The target is stationary phase inducible protein CsiE, from Enterobacteriaceae.

Target sequence: MMSTLAPPSVLSAPQRRCQVLLTLFLPGQIATTQTFSSLNGVDDATVQEDIIGAGLEIQRYHRLTIATAQNGGYAIEGTPLNQRLCLLQWLRRGLRICPTFIAQHFTPTLKNCS

Starting antibody Fv, numbered sequentially along each chain: VH: EVKLHQSGAELVNPGASVKISCKAPGYTFINNDMEWVKQRPGHGLEWIGEIDLKDGSTNYNEKFKDKATFTADTSSNTAYMQLSSLTSDDSAVYYCAKWNLQYWGQGTTVTVSS VL: DIELTQSPSSMYASLGERVTITCKASQDGLSYRNWFQQKPGKSPKTLIYHADILKDGVPSRFSGSGSGQDYSLIISSLEFEDMGIYYCLQITVERLTFGGGTKLELK

Predicted complex (target, then binder):
Amino acid sequence: MMSTLAPPSVLSAPQRRCQVLLTLFLPGQIATTQTFSSLNGVDDATVQEDIIGAGLEIQRYHRLTIATAQNGGYAIEGTPLNQRLCLLQWLRRGLRICPTFIAQHFTPTLKNCS
Amino acid sequence: EVKLHQSGAELVNPGASVKISCKAPGYTFINNDMEWVKQRPGHGLEWIGEIDLKDGSTNYNEKFKDKATFTADTSSNTAYMQLSSLTSDDSAVYYCAKWNLQYWGQGTTVTVSS
Amino acid sequence: DIELTQSPSSMYASLGERVTITCKASQDGLSYRNWFQQKPGKSPKTLIYHADILKDGVPSRFSGSGSGQDYSLIISSLEFEDMGIYYCLQITVERLTFGGGTKLELK
Repeated sequence: MMSTLAPPSVLSAPQRRCQVLLTLFLPGQIATTQTFSSLNGVDDATVQEDIIGAGLEIQRYHRLTIATAQNGGYAIEGTPLNQRLCLLQWLRRGLRICPTFIAQHFTPTLKNCS
Repeated sequence: EVKLHQSGAELVNPGASVKISCKAPGYTFINNDMEWVKQRPGHGLEWIGEIDLKDGSTNYNEKFKDKATFTADTSSNTAYMQLSSLTSDDSAVYYCAKWNLQYWGQGTTVTVSS
Repeated sequence: DIELTQSPSSMYASLGERVTITCKASQDGLSYRNWFQQKPGKSPKTLIYHADILKDGVPSRFSGSGSGQDYSLIISSLEFEDMGIYYCLQITVERLTFGGGTKLELK
């Protein structure tokens, strides 16, 4: 990653949706629209599009839904097996298209088996 | 029934290159990944790597990173593997597989002449 | 690297016997396992995916079990068409790893 004062890179829609979805698997945090706008450097309208797109994909392929809670956070709902399989598939994709994000947030998951 | 269709057998000279194709049906897959697998007599199965048929991203087994190159034609749902600088150790049956190896191609035999 | 140890490497069994083939991963972690069968000159055929889900069209005498690092493929009552080589597979985020195979022959 470059540390110069170059203009910021714009994440592609697949990269943004991968980061949104994988963030929902991180323990101990409440992910909101602001979480995703800060993460991906995009406005709230784009965040909503990304949540809808990721949600449609996991509903179709993993029988999971992205739900909203009363506190304004998002969560994944569905069976523990389907969540684990979804996490595996999206980490595999993320390793190819979002490797820095994977390294920063998921290194214990890739290597740790407790 | 899902069928993956691979190109035909190849007889090639040492030092040459070969390109194997694998066509997937254009409908209903849980993921976009195409896996490539090598089988030599007496050596079992080895994973070569994978390519995402939609975005072209790749992940190579380190053992094969200087031997194999993956490409894809998204419009035809066809993946390609090029093997370079062929030696007798490259004589094998090569398979493509999809959906976490649930569906396999028929195999492509590559024979490197002595 | 994750190693996947498959046992036995070969075996003889009689028709009607219960056959058990095992795989042991060297590490636990986020992964899942497939089992497949290969006949001479044929491509591999998937029997079990997602650890214990029987693929459509595979006879119910096949089952998968196990958790953590240890997994088994079970054939409850061996039939003649079950002869061949069986492989386990571990799928992790970074790579796919095959077991060494088990050649199953009729006694």

Every structure and binding effect described here is a computational prediction, not a laboratory measurement.

## Design 1

When threonine in place of heavy-chain Ser57, phenylalanine in place of light-chain Leu30 and arginine in place of light-chain Val93 are modeled, the complex is greatly destabilized relative to the starting antibody, our first reference. No reliable binding pose emerges. In the reference, Ser57 hydrogen-bonds to target Arg96, while Leu30 and Val93 rest on a leucine-rich patch. That greasy surface may be a poor home for a charged arginine.

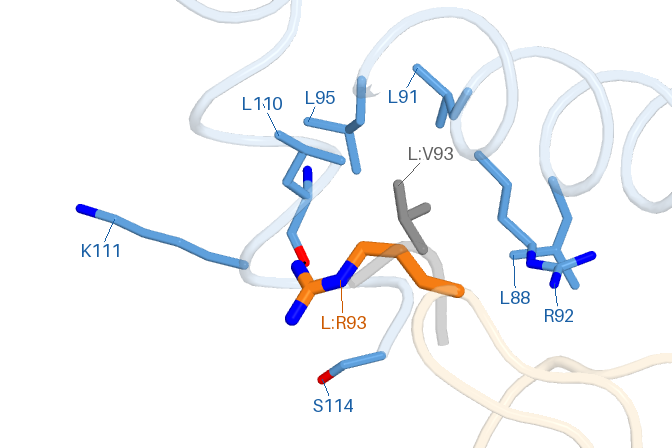
Arginine in place of light-chain Val93 near target Leu88, Leu91 and Leu95, with the old side chain gray, the new one orange and target residues blue. These views use one predicted model apiece and draw its polar contacts as dashes; the text goes by what most predictions agree on, which may be fewer bonds.

## Design 2

Adding tyrosine in place of Phe29, tryptophan in place of Asp33 and tyrosine in place of Asn59 to the heavy chain should make binding much weaker. Trp33 lies against target Arg92, Arg93 and Arg96 but gives up aspartate's salt bridge to Arg96. Heavy-chain Asp52 and Ser57 lose their bonds to that arginine too, while the tyrosines change little. Extra packing seems a poor trade for charge pairing here.

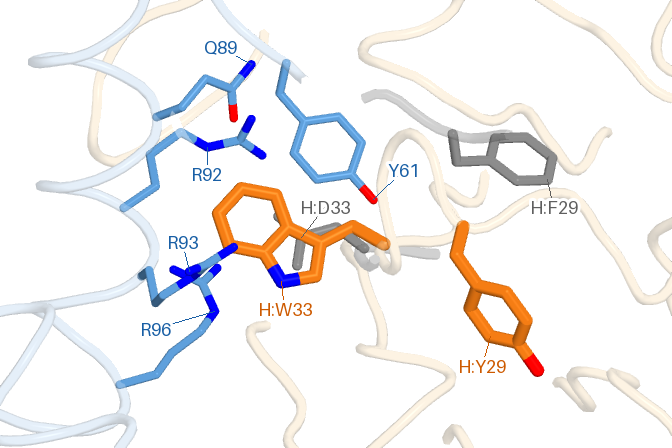
Tryptophan in place of heavy-chain Asp33 and tyrosine in place of heavy-chain Phe29, with target Tyr61, Arg92, Arg93 and Arg96.

## Design 3

A quick look at leucine in place of Phe29, alanine in place of Asp52 and threonine in place of Asn100, all heavy-chain: they seem to hurt predicted binding. Alanine cannot keep the salt bridge to target Arg96, Thr100 drops a hydrogen bond to target Gln89, and Leu29 loses a faint contact with target Tyr61. The polar losses are the likelier cause.

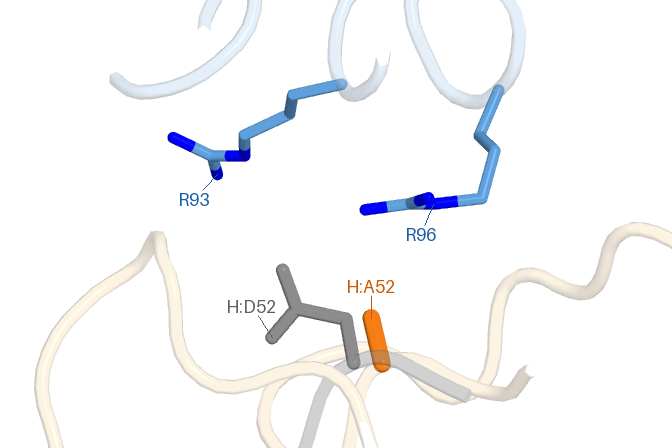
Alanine in place of heavy-chain Asp52, with target Arg93 and Arg96.

## Design 4

Engineered into the reference, glutamate in place of heavy-chain Asp33 and methionine in place of light-chain Gly29 are predicted to tighten binding. Glutamate keeps the salt bridge to target Arg96 and, being a carbon longer, also packs against it. Met29 only grazes target Leu110 and Asn112, and glycine's backbone hydrogen bond to target Arg84 disappears. Neither substitution is tested alone, and both carry forward into the new reference.

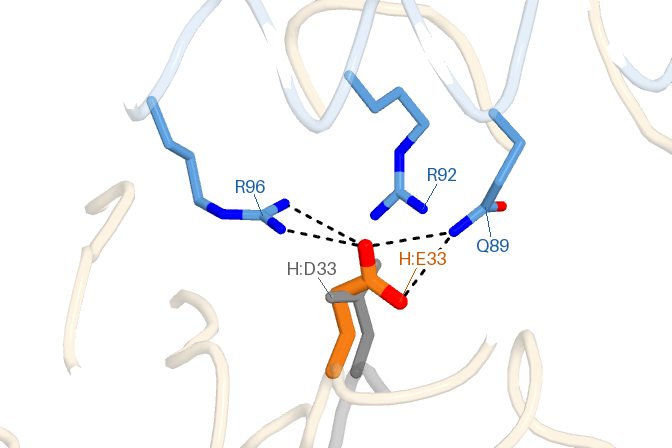
Glutamate in place of heavy-chain Asp33, with target Gln89, Arg92 and Arg96.

## Design 5

A note on threonine in place of heavy-chain Ile30 and valine in place of light-chain Tyr32: they improve predicted affinity. Thr30 still meets target Tyr61 but no longer His62. Val32 keeps target Leu88, giving up tyrosine's packing and hydrogen bond with Leu85. Elsewhere, light-chain Asp28 reaches target Cys113, and light-chain Leu30 forms a backbone hydrogen bond with target Asn112. Perhaps smaller side chains let the antibody settle differently. This design becomes the reference.

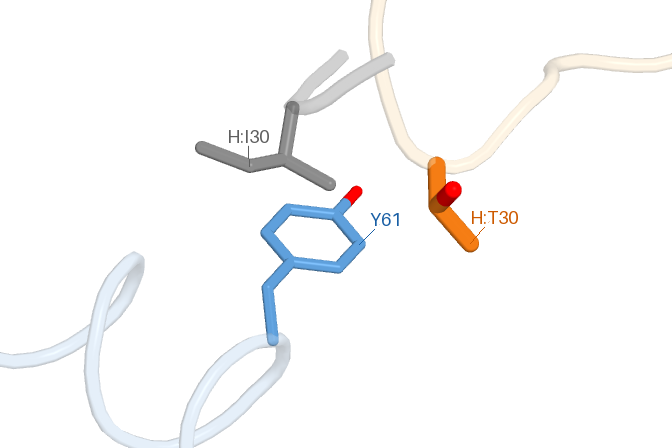
Threonine in place of heavy-chain Ile30 beside target Tyr61, with the old binder laid onto the new pose.

## Design 6

The modeled complex suggests that heavy-chain glutamine in place of Asn31, leucine in place of Glu50 and glutamine in place of Asp52 loosen binding greatly versus the reference. Glu50's salt bridges to target Arg92 and Arg96 vanish, as does Asp52's to Arg96. The antibody shifts, and heavy-chain Glu33 lets go of Arg96 too. The glutamines find target Tyr61, Gln89 and Arg93, apparently too little compensation for the missing charge.

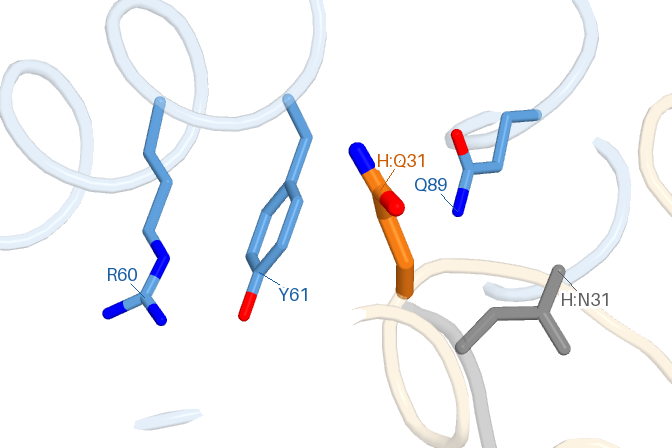
Glutamine in place of heavy-chain Asn31, with target Arg60, Tyr61 and Gln89.

## Design 7

When tyrosine in place of heavy-chain Asp55 and proline in place of light-chain Glu94 are modeled, the complex is strongly destabilized. Asp55 only skims target Ile97, whereas tyrosine leans on Pro14 and Arg93. Pro94 keeps target Leu95 and adds a backbone hydrogen bond to Arg92, but forfeits the salt bridge to Lys111. Both substitutions remove negative charge near a positive surface, which may outweigh the gains.

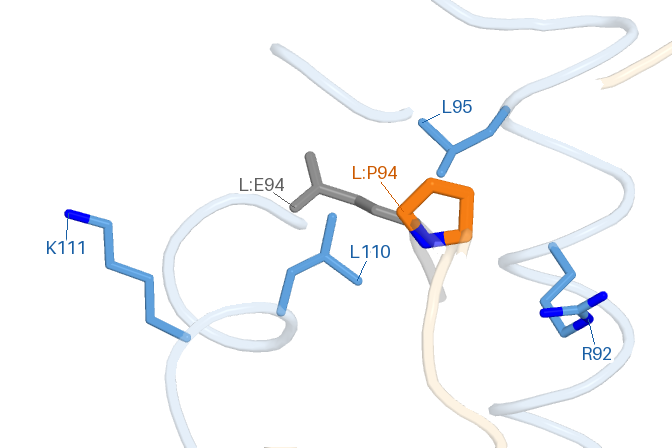
Proline in place of light-chain Glu94, with target Arg92, Leu95 and Lys111.

## Design 8

Adding glutamine in place of heavy-chain Ser57, tryptophan in place of light-chain Met29 and proline in place of light-chain Ile91 should make binding far weaker. The antibody cannot be placed with confidence, so its new contacts are unknown. Ser57's hydrogen bond to target Arg96 and Ile91's packing against target Arg92 are both at stake, and proline could also distort its loop.

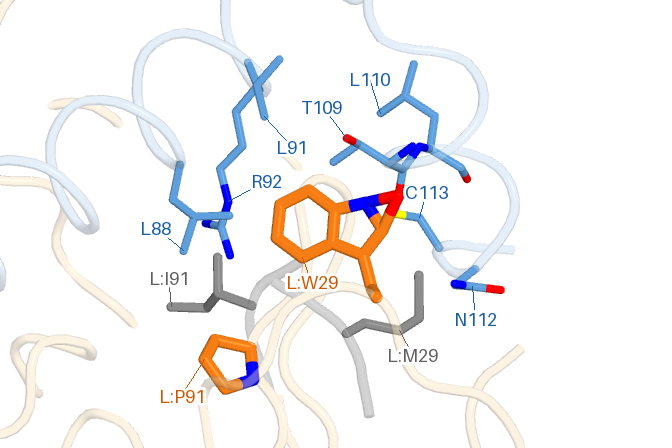
Tryptophan in place of light-chain Met29 and proline in place of light-chain Ile91, with target Leu88, Arg92, Leu110 and Asn112.

## Design 9

A quick pass on glycine in place of heavy-chain Phe29 and tyrosine in place of heavy-chain Asp55: they seem to hurt predicted binding badly. Tyr55 again meets target Pro14 and Arg93, and position 29 still just brushes target Tyr61. Heavy-chain Asn59 comes off target Arg96, and light-chain Glu94 off target Leu95. Tyr55 is a shared suspect with design 7, though glycine may also leave its loop too floppy.

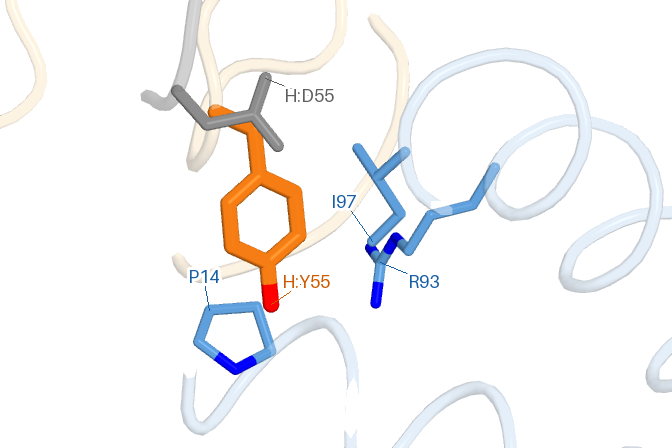
Tyrosine in place of heavy-chain Asp55, with target Pro14, Arg93 and Ile97.

## Design 10

Built into the reference, phenylalanine in place of both heavy-chain Thr30 and light-chain Val32 is predicted to loosen binding. Phe30 spreads beyond target Tyr61 to neighbors including His62, Trp90 and Arg93, while Phe32 adds target Arg84 and Leu85 to Leu88. These richer contacts do not explain the result, although it echoes the preference for smaller residues at this pair of positions in design 5.

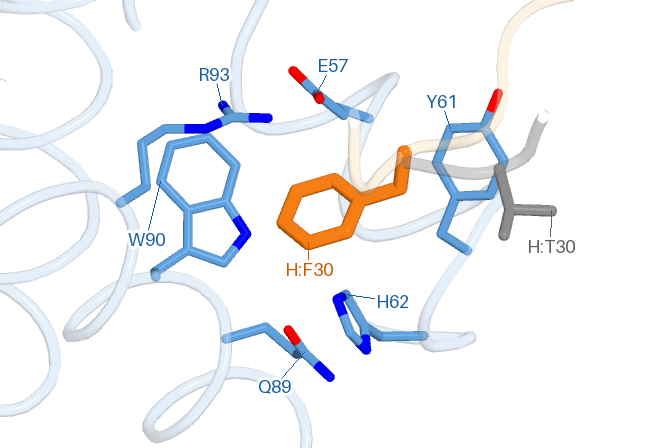
Phenylalanine in place of heavy-chain Thr30, with target Tyr61, His62, Trp90 and Arg93.

## Design 11

As for asparagine in place of heavy-chain Ser57, proline in place of light-chain Ile91 and serine in place of light-chain Glu94, they sharply weaken predicted affinity. There is no trustworthy pose to inspect. The original residues hold target Arg96, Arg92, and Leu95 with Lys111, respectively, so several footholds may be disturbed at once.

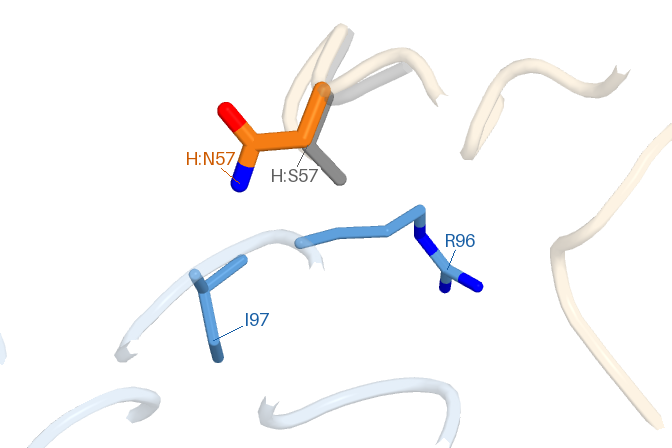
Asparagine in place of heavy-chain Ser57 near target Arg96 and Ile97, with the variant laid onto the earlier design's pose.

## Design 12

The modeled complex suggests that valine in place of heavy-chain Glu50 and aspartate in place of heavy-chain Ser57 loosen binding. Valine hardly reaches target Arg92 and Arg96, where glutamate forms salt bridges. Asp57 stays against Arg96, but loses serine's hydrogen bond and makes no salt bridge. An acid's exact position seems to matter, since the net charge is unchanged.

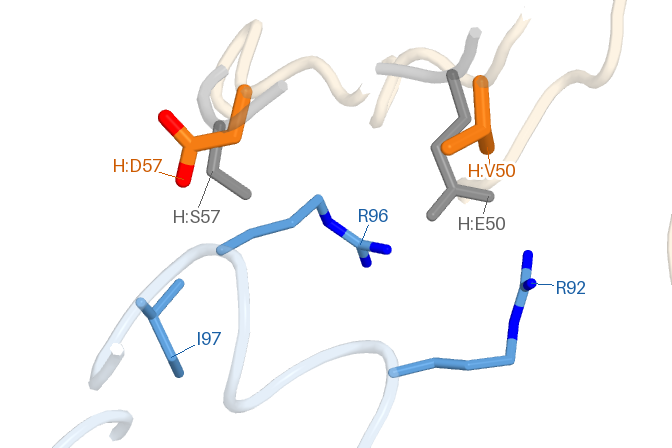
Aspartate in place of heavy-chain Ser57 and valine in place of heavy-chain Glu50, with target Arg92, Arg96 and Ile97.

## Design 13

When tryptophan in place of heavy-chain Asp52 and proline in place of light-chain Ile91 are modeled, the complex is severely destabilized. Trp52 trades the salt bridge to target Arg96 for packing against Pro14, Trp90, Arg93 and Ile97. Pro91 retains little of isoleucine's contact with target Arg92. The pose moves, and although heavy-chain Glu33 pairs with target Arg93, heavy-chain Glu35 loses its salt bridge to Arg92. Disruption of the charge network is a plausible cause.

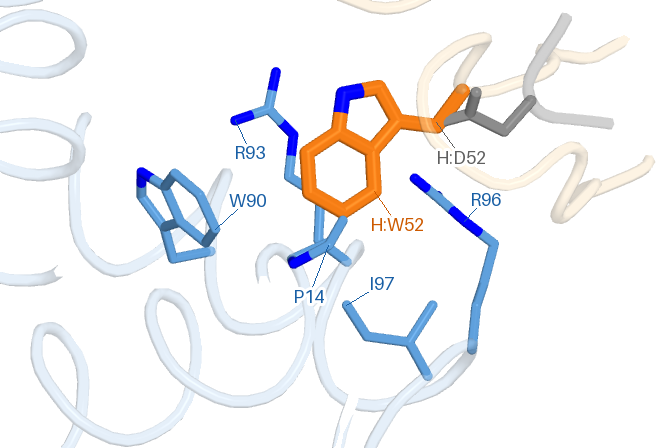
Tryptophan in place of heavy-chain Asp52, with target Pro14, Trp90, Arg93, Arg96 and Ile97.

## Design 14

Adding tyrosine in place of heavy-chain Thr58 and glutamine in place of light-chain Val93 should make binding much weaker. Position 58 only grazes target Arg96 either way. Gln93 keeps target Leu91 and gains Leu95 but leaves Arg92 and Leu110, and the light-chain contacts gained in design 5 disappear. As with arginine in design 1, a polar side chain at position 93 probably sits poorly among leucines.

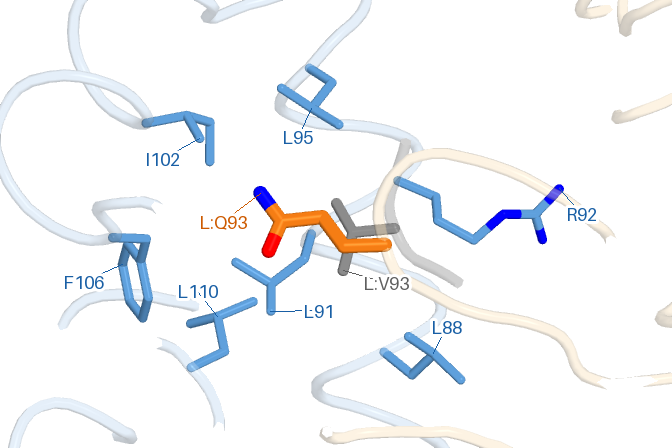
Glutamine in place of light-chain Val93, with target Leu91, Arg92, Leu95 and Leu110.

## Design 15

A quick check of glutamine in place of heavy-chain Ser57 and asparagine in place of light-chain Leu30: they seem to hurt predicted binding severely. No dependable pose results. Leu30 normally nestles against target Arg84, Leu87 and Leu88, where polar asparagine is likely a poor substitute. Glutamine may also be too long to reproduce Ser57's hydrogen bond to target Arg96.

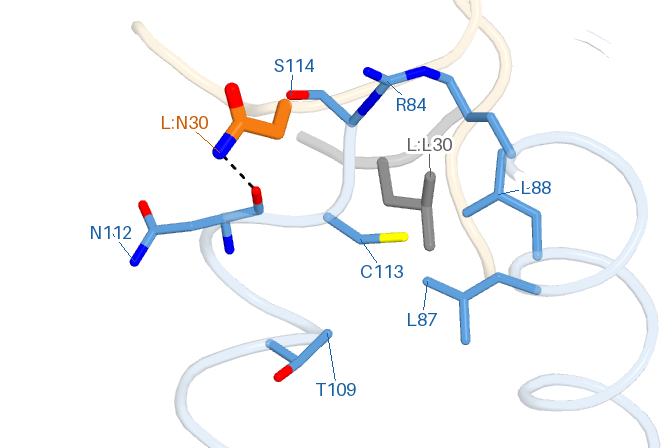
Asparagine in place of light-chain Leu30, with target Arg84, Leu87, Leu88 and Asn112.

## Design 16

Engineered into the reference, proline in place of both heavy-chain Asn31 and Asn32, with valine in place of light-chain Leu96, is predicted to tighten binding. Pro31 sits against target Tyr61 and Gln89, where asparagine only brushes Gln89. Pro32 makes faint new contacts, and Val96, like leucine, just skims target Arg92.

Nearby, heavy-chain Glu33 gains a hydrogen bond to target Gln89 and a salt bridge to Arg93. Heavy-chain Thr30 swaps packing for a backbone hydrogen bond to target Tyr61, while light-chain Leu30 loses its bond to target Asn112. Prolines restrict the backbone and may hold this heavy-chain loop in a useful shape. All three substitutions enter the new reference.

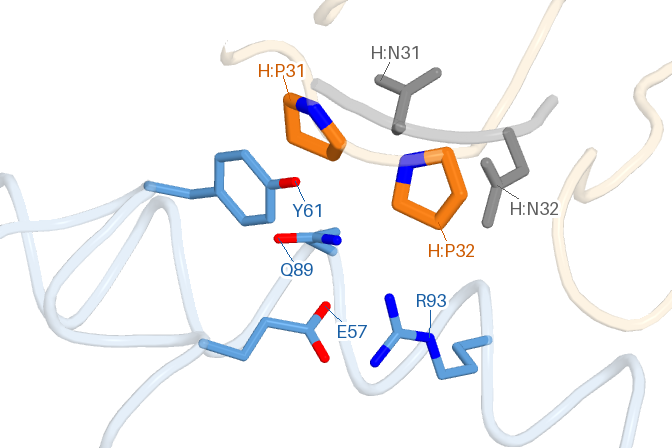
Proline in place of heavy-chain Asn31 and Asn32, with target Glu57, Tyr61, Gln89 and Arg93.

## Design 17

A note on histidine in place of heavy-chain Thr30, glutamate in place of heavy-chain Ser57 and valine in place of light-chain Thr92: they greatly weaken predicted affinity. Each position loses its hydrogen bond, to target Tyr61, Arg96 and Arg92 respectively, and heavy-chain Glu33 loses its salt bridge to target Arg93. Both threonines bond through their backbones, so the replacements may be altering how the loops sit.

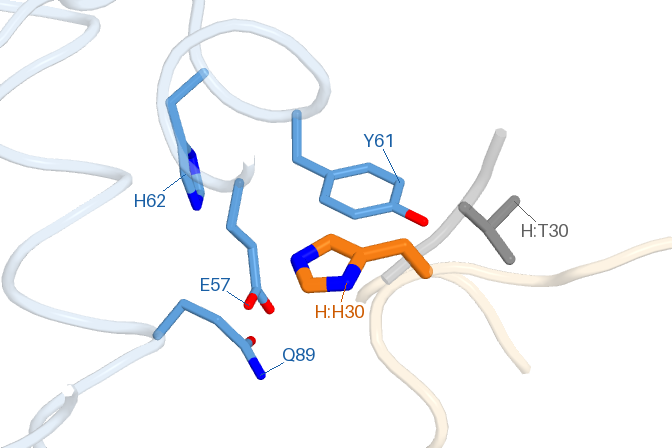
Histidine in place of heavy-chain Thr30, with target Glu57, Tyr61, His62 and Gln89.

## Design 18

The modeled complex suggests that serine in place of heavy-chain Glu50 and glutamine in place of light-chain Val96 loosen binding greatly. Neither new residue keeps a lasting target contact, so Glu50's salt bridges to target Arg92 and Arg96 are gone. The antibody repositions, with heavy-chain Thr30 and Pro31 leaving target Tyr61. Heavy-chain Glu33 picks up Arg92 but apparently cannot make up for the missing acid.

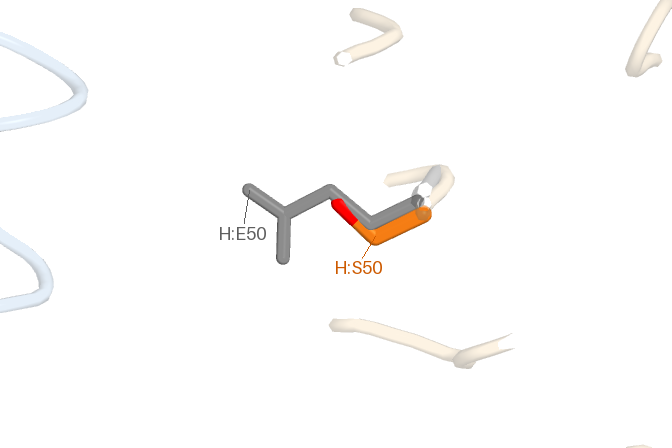
Serine in place of heavy-chain Glu50, with the old binder laid onto the new pose and no target residue near enough to draw.

## What the predictions favor

Design 16 is the best overall, with a confidently modeled interface and far better predicted binding than the start. It carries heavy-chain Thr30, Pro31, Pro32 and Glu33, and light-chain Met29, Val32 and Val96.

Final sequences: VH: EVKLHQSGAELVNPGASVKISCKAPGYTFTPPEMEWVKQRPGHGLEWIGEIDLKDGSTNYNEKFKDKATFTADTSSNTAYMQLSSLTSDDSAVYYCAKWNLQYWGQGTTVTVSS VL: DIELTQSPSSMYASLGERVTITCKASQDMLSVRNWFQQKPGKSPKTLIYHADILKDGVPSRFSGSGSGQDYSLIISSLEFEDMGIYYCLQITVERVTFGGGTKLELK

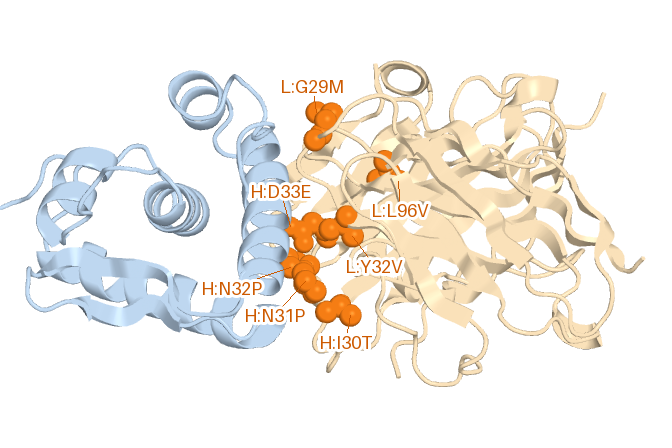
The whole final complex, with the target pale blue, the binder pale orange and side chains that differ from the start as orange spheres.

Above all, the predictions favor acids placed around the target's helical Arg92, Arg93 and Arg96. Heavy-chain Glu33, Glu35, Glu50 and Asp52 supply the salt bridges, while the small heavy-chain Ser57 hydrogen-bonds to Arg96 and Asn59 rests against it. Light-chain Ile91 and the backbone of light-chain Thr92 hold target Arg92.

The target's neighboring Leu87, Leu88, Leu91 and Leu95 favor modest hydrophobic side chains, here light-chain Leu30, Val32 and Val93. Light-chain His50 and Glu94 add packing against target Leu85 and Leu95, respectively. Facing target Tyr61 and Gln89, the models prefer a compact, probably stiffened heavy-chain loop at positions 30 to 32.

The predictions disfavor trading acids for aromatic bulk, putting polar groups at light-chain 30 or 93, enlarging heavy-chain Ser57 and placing proline at light-chain 91. Because substitutions always come in groups here, these lessons are inferred from recurring patterns. The clearest is that extra contact area does not rescue a design that gives up its acidic partners for the target's arginines.